Tuning a helical minibinder against a peroxiredoxin

The starting design is an 85-residue minibinder that sets three helices against a thioredoxin-dependent peroxiredoxin from Synechococcales, meeting mostly its loops. All structures and changes in binding described here are computed predictions, and none has been checked by experiment.

Target sequence: MSLDIGEKIPYFSLADQEGKQRSNKDIKGKPLVLFFYPKDDTPGCTAEACGFRDKYDLFQIFGAVVWGVSNDSQDSHRKFADKNKLPFPLLCDEDNSLRKQFGVPKVLGLIDGRVTFIMDSEGIIRYVFNDLLNGPQHVTEALRVLENIR

Starting binder sequence: MEREEALRRELIEAFKEQVKKLLKLRKEGYSSEEASEIVYKFNGKKFFYKLYKILKKYIDEEISDDDLRDLFIFIFEEAVKEAKQ

Predicted complex (target, then binder):
Amino acid sequence: MSLDIGEKIPYFSLADQEGKQRSNKDIKGKPLVLFFYPKDDTPGCTAEACGFRDKYDLFQIFGAVVWGVSNDSQDSHRKFADKNKLPFPLLCDEDNSLRKQFGVPKVLGLIDGRVTFIMDSEGIIRYVFNDLLNGPQHVTEALRVLENIR
Amino acid sequence: MEREEALRRELIEAFKEQVKKLLKLRKEGYSSEEASEIVYKFNGKKFFYKLYKILKKYIDEEISDDDLRDLFIFIFEEAVKEAKQ
Repeated sequence: MSLDIGEKIPYFSLADQEGKQRSNKDIKGKPLVLFFYPKDDTPGCTAEACGFRDKYDLFQIFGAVVWGVSNDSQDSHRKFADKNKLPFPLLCDEDNSLRKQFGVPKVLGLIDGRVTFIMDSEGIIRYVFNDLLNGPQHVTEALRVLENIR
Repeated sequence: MEREEALRRELIEAFKEQVKKLLKLRKEGYSSEEASEIVYKFNGKKFFYKLYKILKKYIDEEISDDDLRDLFIFIFEEAVKEAKQ
């Protein structure tokens, strides 16, 4: 069961692609865009990540933190981020524990889902966008929500 | 390799059949989660059996759960691309 609008996100701490621990405790007072994607280097995930990169200045104007999450290794994330010049952390959820904590569902019973959670400055979920078939739309939805929670 | 290409093609066609159902339900106004649940409920057993038959036809050795998951994600993404054309 996915976490939903109105819920406060649980504590978590995961290493990013550079080995730096990233925790929701460290970003208190800032909105968080947390996007779960299936796997580094797939076309849809690349389009999604590059979409967040291309609009990164807008996320920064909103004061929002943007973090990506997949079960890929630190080395995979580093290569993916370097290749695509991604300016934000990719969290290494190698055992899928964060994905399970947030309740991101599988699609067709097989495919790890693509879901973006947008939290306000108090860590409360304001929107959940679930669409495996359209990676770039996650960027559009996140910006729309952030504009409305200013 | 011709055998690996045949495996990929059969998997893509099987996934594409499901993706087309998902896209149709999305056009009808169902959410992504609703569409996935509907297709899984009504087609999942047949779909899983079809995947099993394809894999057994081309793969003689045990494949790890991680390798299979990765394969299916890559195949699914290709199927989505083809289904939208």

Nonpolar side chains from all three helices gather around the target loop from Val107 to Ile111. Helices 1 and 3 also meet target Leu133, and helix 3 extends across a more polar surface that includes target Lys39, Thr42 and Arg114. Each design below mutates the template, meaning the best binder so far, which is initially the starting sequence.

The first design is R26T+V39I. Binder Arg26, in helix 1, forms a salt bridge with target Asp131, and binder Val39, in helix 2, touches target Leu108. The predicted effect is negative, so the template stays. Ile39 still meets Leu108, but Thr26 has no lasting target contact. The lost salt bridge is the likelier cause, although the pair cannot be separated.

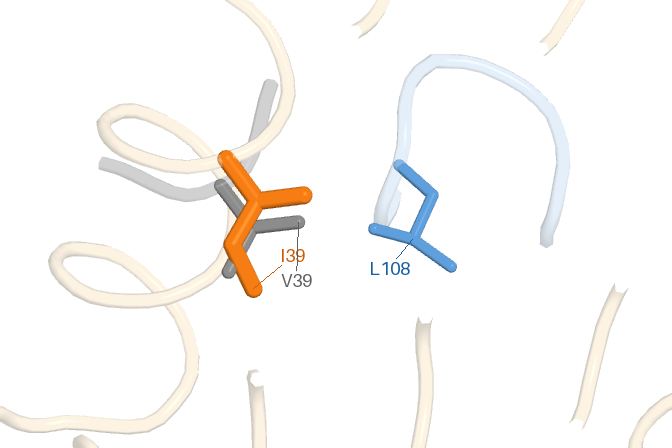
V39I beside target Leu108, with the old side chain in gray, the new one in orange and the target in blue. The close-ups each come from a single predicted structure, whose polar contacts are dashed; the description keeps to bonds found in a majority of the models.

S36D changes a helix 2 serine that rests on target Val107 and hydrogen-bonds to the backbone of target Leu108. It is predicted to be beneficial, and this design becomes the template. Asp36 keeps those contacts. Elsewhere in the binder, Glu33 gains a hydrogen bond to target Asn130, and Phe47 reaches Leu108 as Val39 leaves it. The benefit may come from how helix 2 settles as a whole.

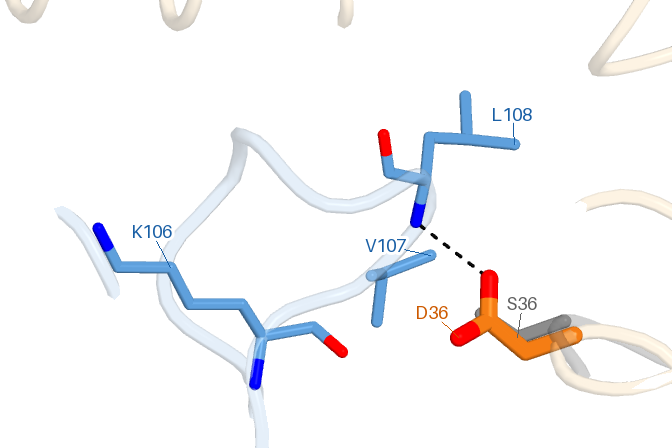
S36D with target Lys106, Val107 and Leu108.

F47K+D70S alters Phe47 in helix 2, which covers target Leu108 and Leu110, and Asp70 in helix 3, which pairs with the charge of target Lys39. The predicted effect is strongly negative. Lys47 finds no stable partner, Ser70 touches Lys39 without a salt bridge, and binder Asp36 loses its hydrogen bond to the target backbone. Lost nonpolar cover and lost charge pairing could both contribute.

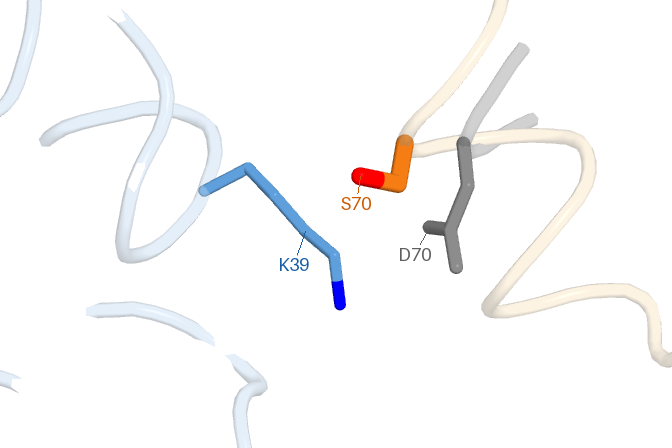
D70S next to target Lys39.

In helix 1, L22N replaces a leucine lying against target Leu108. This mutation is predicted to be strongly deleterious. Asn22 contacts target Leu133 instead, while binder Ser32 and Glu33 give up interactions with target Asn130. A polar amide probably makes a poor neighbor for Leu108, letting the surrounding interface shift.

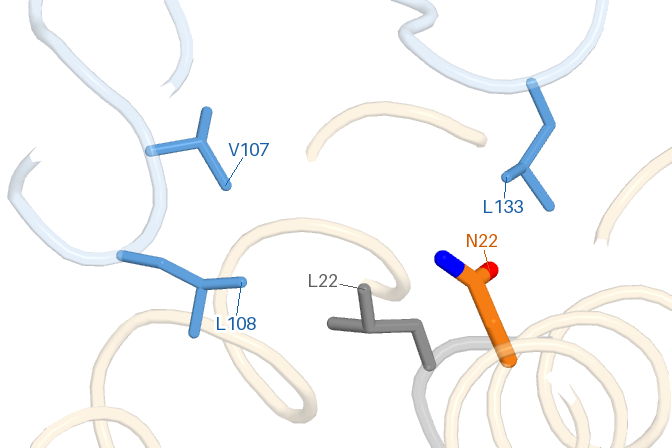
L22N among target Val107, Leu108 and Leu133.

K84R sits near the end of helix 3, where the lysine hydrogen-bonds to the backbone of target Leu133. The prediction is neutral, and the template keeps Lys84. Arg84 preserves the bond and also leans on Leu133, while binder Val80 loses touch with it. Either long, positive side chain seems able to serve here.

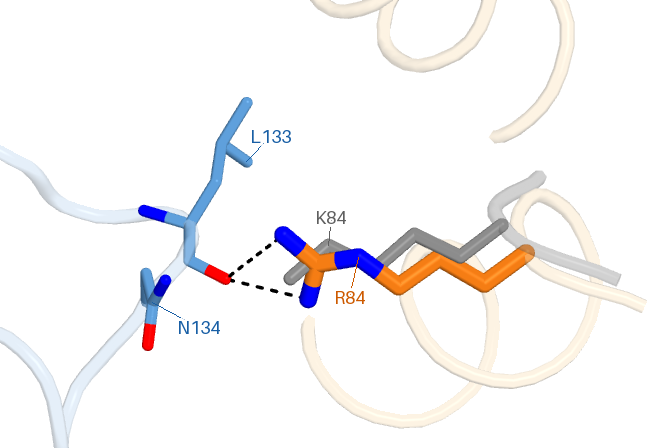
K84R beside target Leu133 and Asn134.

F15R+E33R puts arginine at Phe15 in helix 1, which touches target Ile111, and at Glu33 in helix 2, which hydrogen-bonds to target Asn130. The predicted effect is large and negative. The binder can no longer be placed reliably, so its new contacts are unknown. A charge beside the nonpolar loop and a charge reversal at position 33 are both plausible causes.

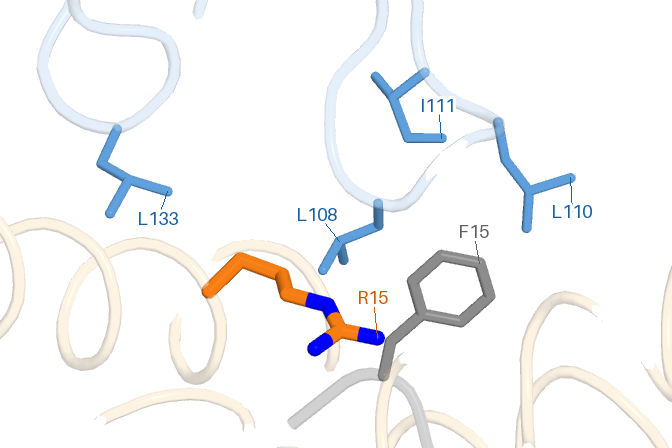
F15R overlaid on the template's pose, with target Leu108, Leu110, Ile111 and Leu133.

Y40L+F47M exchanges two aromatic residues of helix 2. Tyr40 lies on target Leu108 and Gly109, and Phe47 on target Leu108 and Leu110. The predicted effect is positive, and both mutations join S36D in the template. Leu40 and Met47 each contact Leu108, and binder Val39 returns to it, although binder Phe48 leaves Gly109 and binder Ile73 leaves target Ile111. Slimmer nonpolar chains may fit around Leu108 better than rings do, but neither mutation can be credited alone.

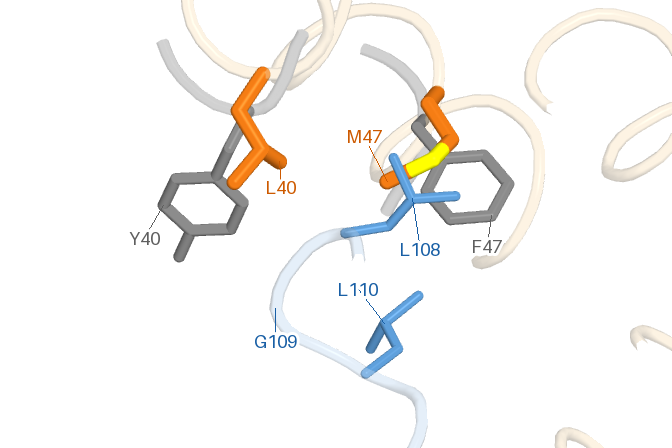
Y40L+F47M with target Leu108, Gly109 and Leu110.

F72L+F76L exchanges two aromatic residues of helix 3. Phe72 meets target Leu110, while Phe76 spans target Leu108, Ile111, Leu132 and Leu133. The pair is predicted to be strongly deleterious, and no dependable binding arrangement emerges. Leucines may be too small to fill this space, particularly where Phe76 links the target's two nonpolar stretches.

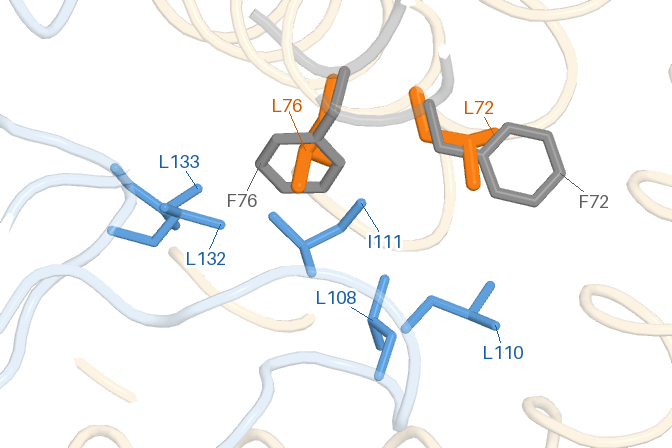
F72L+F76L with target Leu108, Leu110, Ile111, Leu132 and Leu133.

L40M+E77S changes binder Leu40, a neighbor of target Leu108, and Glu77 in helix 3. The glutamate hydrogen-bonds to target Thr42 and the Gly44 backbone and forms a salt bridge with target Arg114. Together the mutations are predicted to be neutral, and they are not carried forward. Met40 stays on Leu108, whereas Ser77 only grazes target Pro43 and Gly44. The glutamate's bonds may barely repay the cost of shedding water, or Met40 may offset their loss.

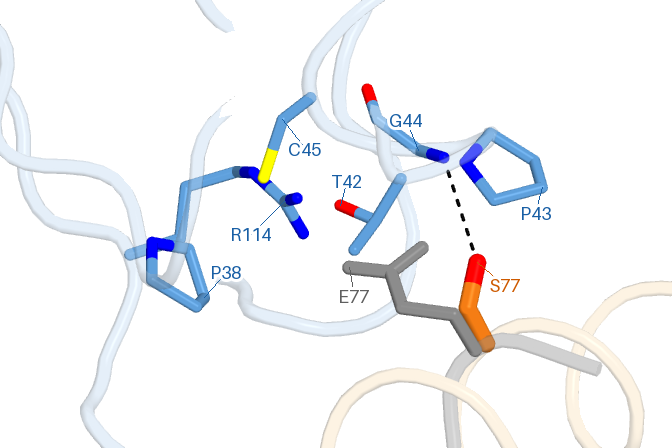
E77S near target Thr42, Pro43, Gly44 and Arg114.

R69Q acts on a helix 3 arginine that hydrogen-bonds to target Asn71 and forms a salt bridge with target Asp112. Here the predicted effect is negative. Gln69 trades those interactions for a hydrogen bond to the backbone of target Leu110. Arginine's reach and positive charge probably suit this acidic spot better than a shorter, neutral amide.

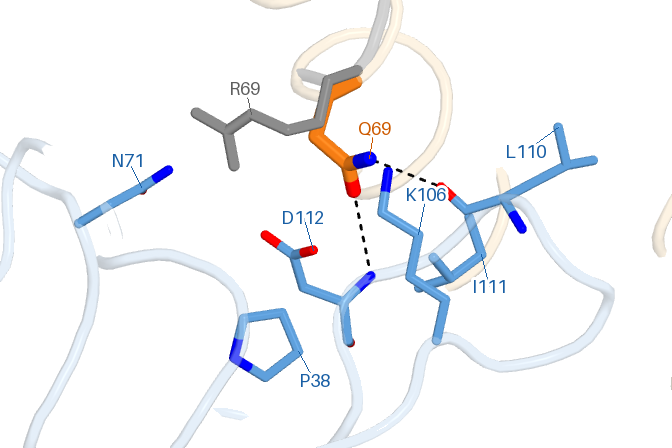
R69Q with target Asn71, Leu110 and Asp112.

F72L now appears alone, replacing the ring that rests on target Leu110. It is predicted to be deleterious. Leu72 merely brushes target Ile111, and binder Phe15 loses contact with that residue, suggesting that the ring's bulk helps seat the loop. The penalty is milder than for F72L+F76L on the same template, which implies that F76L adds harm in that pair.

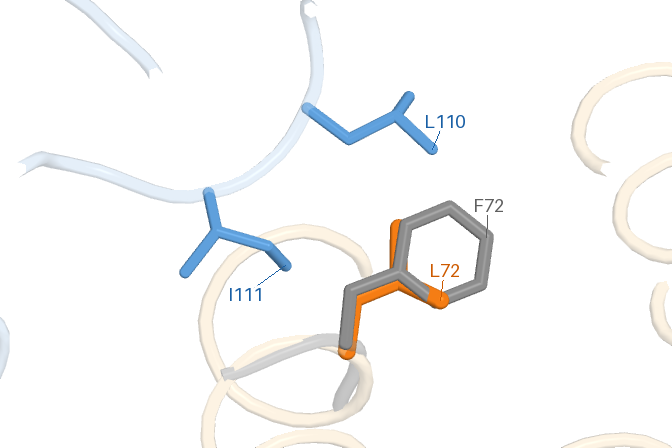
F72L beside target Leu110 and Ile111.

I73W+K84W places two tryptophans on helix 3, where Ile73 contacts target Pro38 and Lys39 and Lys84 bonds to the backbone of target Leu133. A strongly negative effect is predicted, with the binder's position left uncertain. A large ring may not fit the space of Ile73, though a contribution from position 84 cannot be excluded.

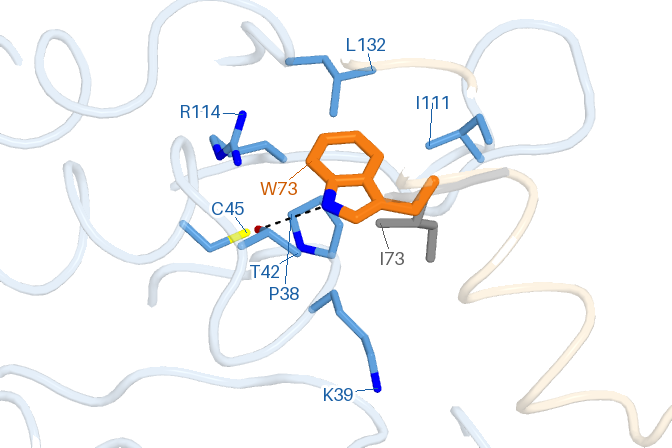
I73W among target Pro38, Lys39, Thr42, Ile111 and Arg114.

L22M+V80F varies Leu22 in helix 1, against target Leu108, and Val80 in helix 3, against target Leu133. This design is predicted to be strongly deleterious. Both new side chains keep those partners, but binder Ser32 and Lys84 lose their hydrogen bonds to the backbone at target Asn130 and Leu133, respectively. The altered shapes may push that stretch of target out of reach.

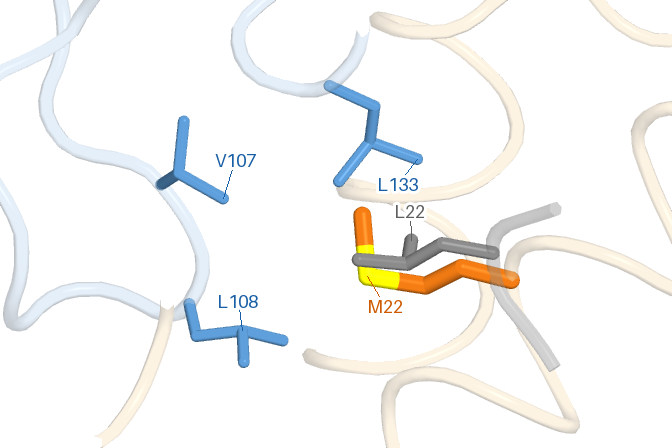
L22M with target Val107, Leu108 and Leu133.

V19L lengthens a helix 1 valine that has no persistent contact with the target. Its predicted effect is strongly negative. Leu19 reaches target Leu133, while binder Phe15 parts from target Ile111. These contacts do not explain so large a penalty, but they show that a new contact need not improve a design.

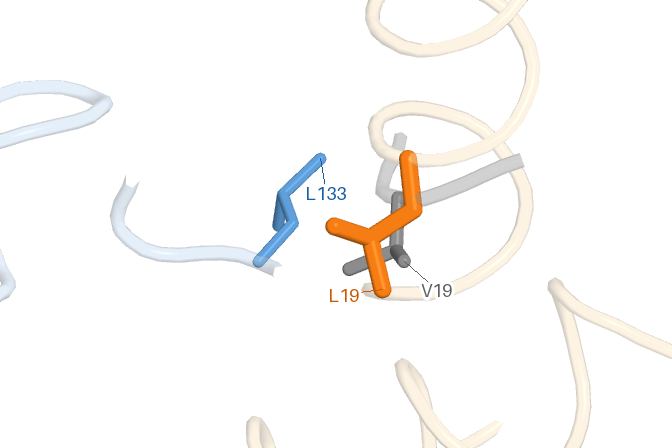
V19L next to target Leu133.

D36V+F48W lies in helix 2. Asp36 touches target Val107 and hydrogen-bonds to the backbone of target Leu108, and Phe48 sits against target Leu110. The combination is predicted to be highly deleterious and yields no trustworthy model of the complex. Valine's side chain cannot hydrogen-bond, and tryptophan may crowd the loop, so either could be responsible.

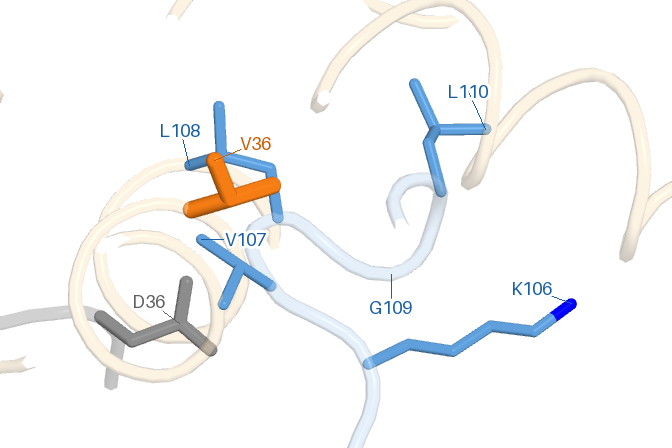
D36V overlaid on the template's pose, with target Lys106 through Leu110.

V80I adds one carbon to the helix 3 valine facing target Leu133. The predicted effect is neutral, so Val80 stays. Ile80 touches target Leu132 as well as Leu133, but binder Phe76 leaves Leu133 and binder Phe15 leaves target Ile111. The modest extra bulk appears to redistribute packing without improving it.

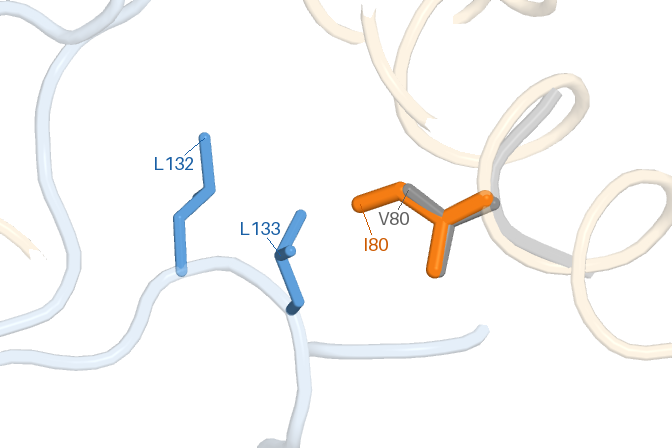
V80I beside target Leu132 and Leu133.

L23W+E33H changes Leu23 in helix 1, which lies on target Leu133, and binder Glu33, a hydrogen-bond partner of target Asn130. The prediction is strongly negative. Trp23 remains on Leu133, His33 only skims target Pro105 and Asn130, and binder Lys84 loses its bond to the target backbone. Crowding at Leu133 and weaker polar contacts may act together.

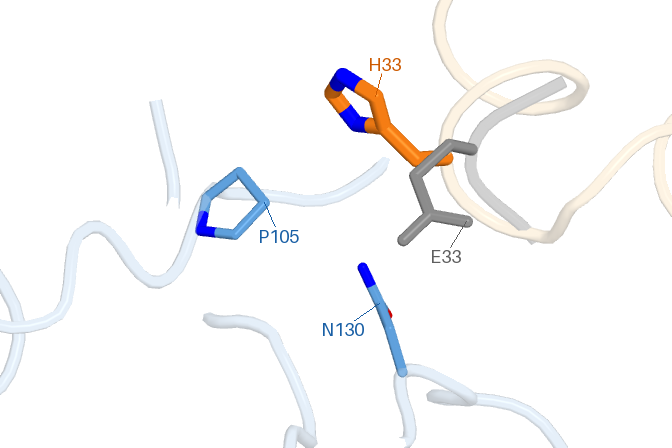
E33H near target Pro105 and Asn130.

S32Y replaces a helix 2 serine that sits against target Asn130 and hydrogen-bonds to its backbone. The mutation is predicted to be strongly deleterious. Tyr32 lies on target Asp131 and Leu133 instead, and the salt bridge between binder Arg26 and Asp131 disappears. The ring probably intrudes where a small side chain allows close polar pairing.

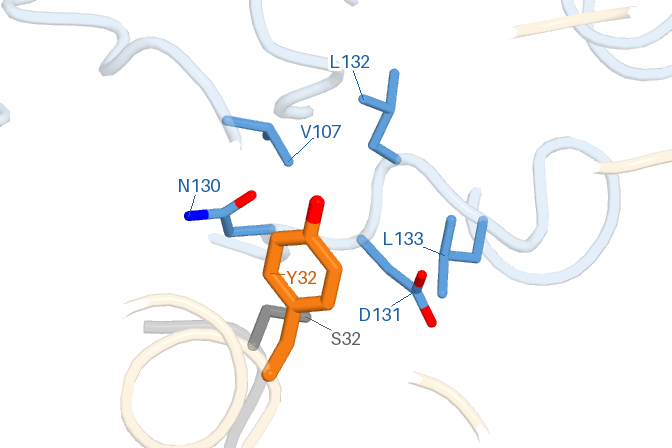
S32Y with target Asn130, Asp131, Leu132 and Leu133.

D36E lengthens the binder aspartate that meets target Val107 and bonds to the backbone of target Leu108. The predicted effect is negative, and the template is unchanged. Glu36 still touches Val107 but loses the hydrogen bond, and binder Leu22 moves from Leu108 to target Leu133. Since serine and aspartate both make that bond, a short reach seems important, and negative charge alone is not enough.

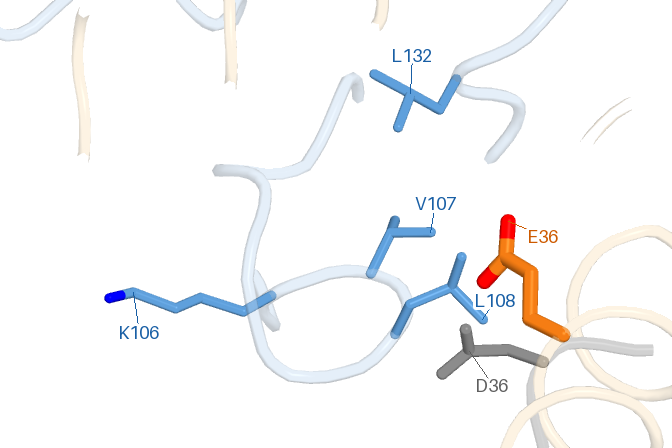
D36E beside target Lys106, Val107, Leu108 and Leu132.

The best design overall is S36D+Y40L+F47M. It is predicted to be far better than the starting binder, and its interface is modelled with confidence.

Final binder sequence: MEREEALRRELIEAFKEQVKKLLKLRKEGYSSEEADEIVLKFNGKKMFYKLYKILKKYIDEEISDDDLRDLFIFIFEEAVKEAKQ

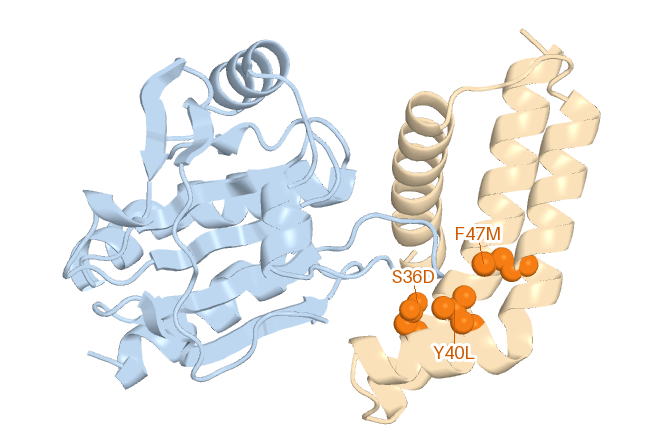
The whole final complex, with the target in pale blue, the binder in pale orange and the side chains of S36D+Y40L+F47M as orange spheres.

The predictions favor a binder that wraps the target's Val107 to Ile111 loop in closely fitting nonpolar side chains. Around target Leu108, that means binder Leu22, Val39, Leu40 and Met47, the last two preferred as a pair over the original aromatics. Around target Leu110 and Ile111, the binder retains Phe15, Phe48, Phe72 and Phe76, with the clearest evidence for rings at positions 72 and 76. Target Leu133 is suited by moderate nonpolar residues such as binder Leu23 and Val80 or Ile80.

At the edges, the predictions favor polar side chains of matching length. These are binder Asp36 against the backbone of target Leu108, binder Ser32 and Glu33 at target Asn130, and binder Arg69 opposite target Asp112. Lysine or arginine serves at binder position 84. The salt bridges of binder Arg26 and Asp70 look worth keeping, though those residues are changed only in pairs, while binder Glu77 is replaceable at least alongside L40M.

The changes to avoid are polar or charged side chains in the binder's nonpolar cover, longer or bulkier residues at positions 19, 32 and 36, and probably large new rings at positions 23, 48, 73 and 80, which appear only in paired designs predicted to be strongly deleterious.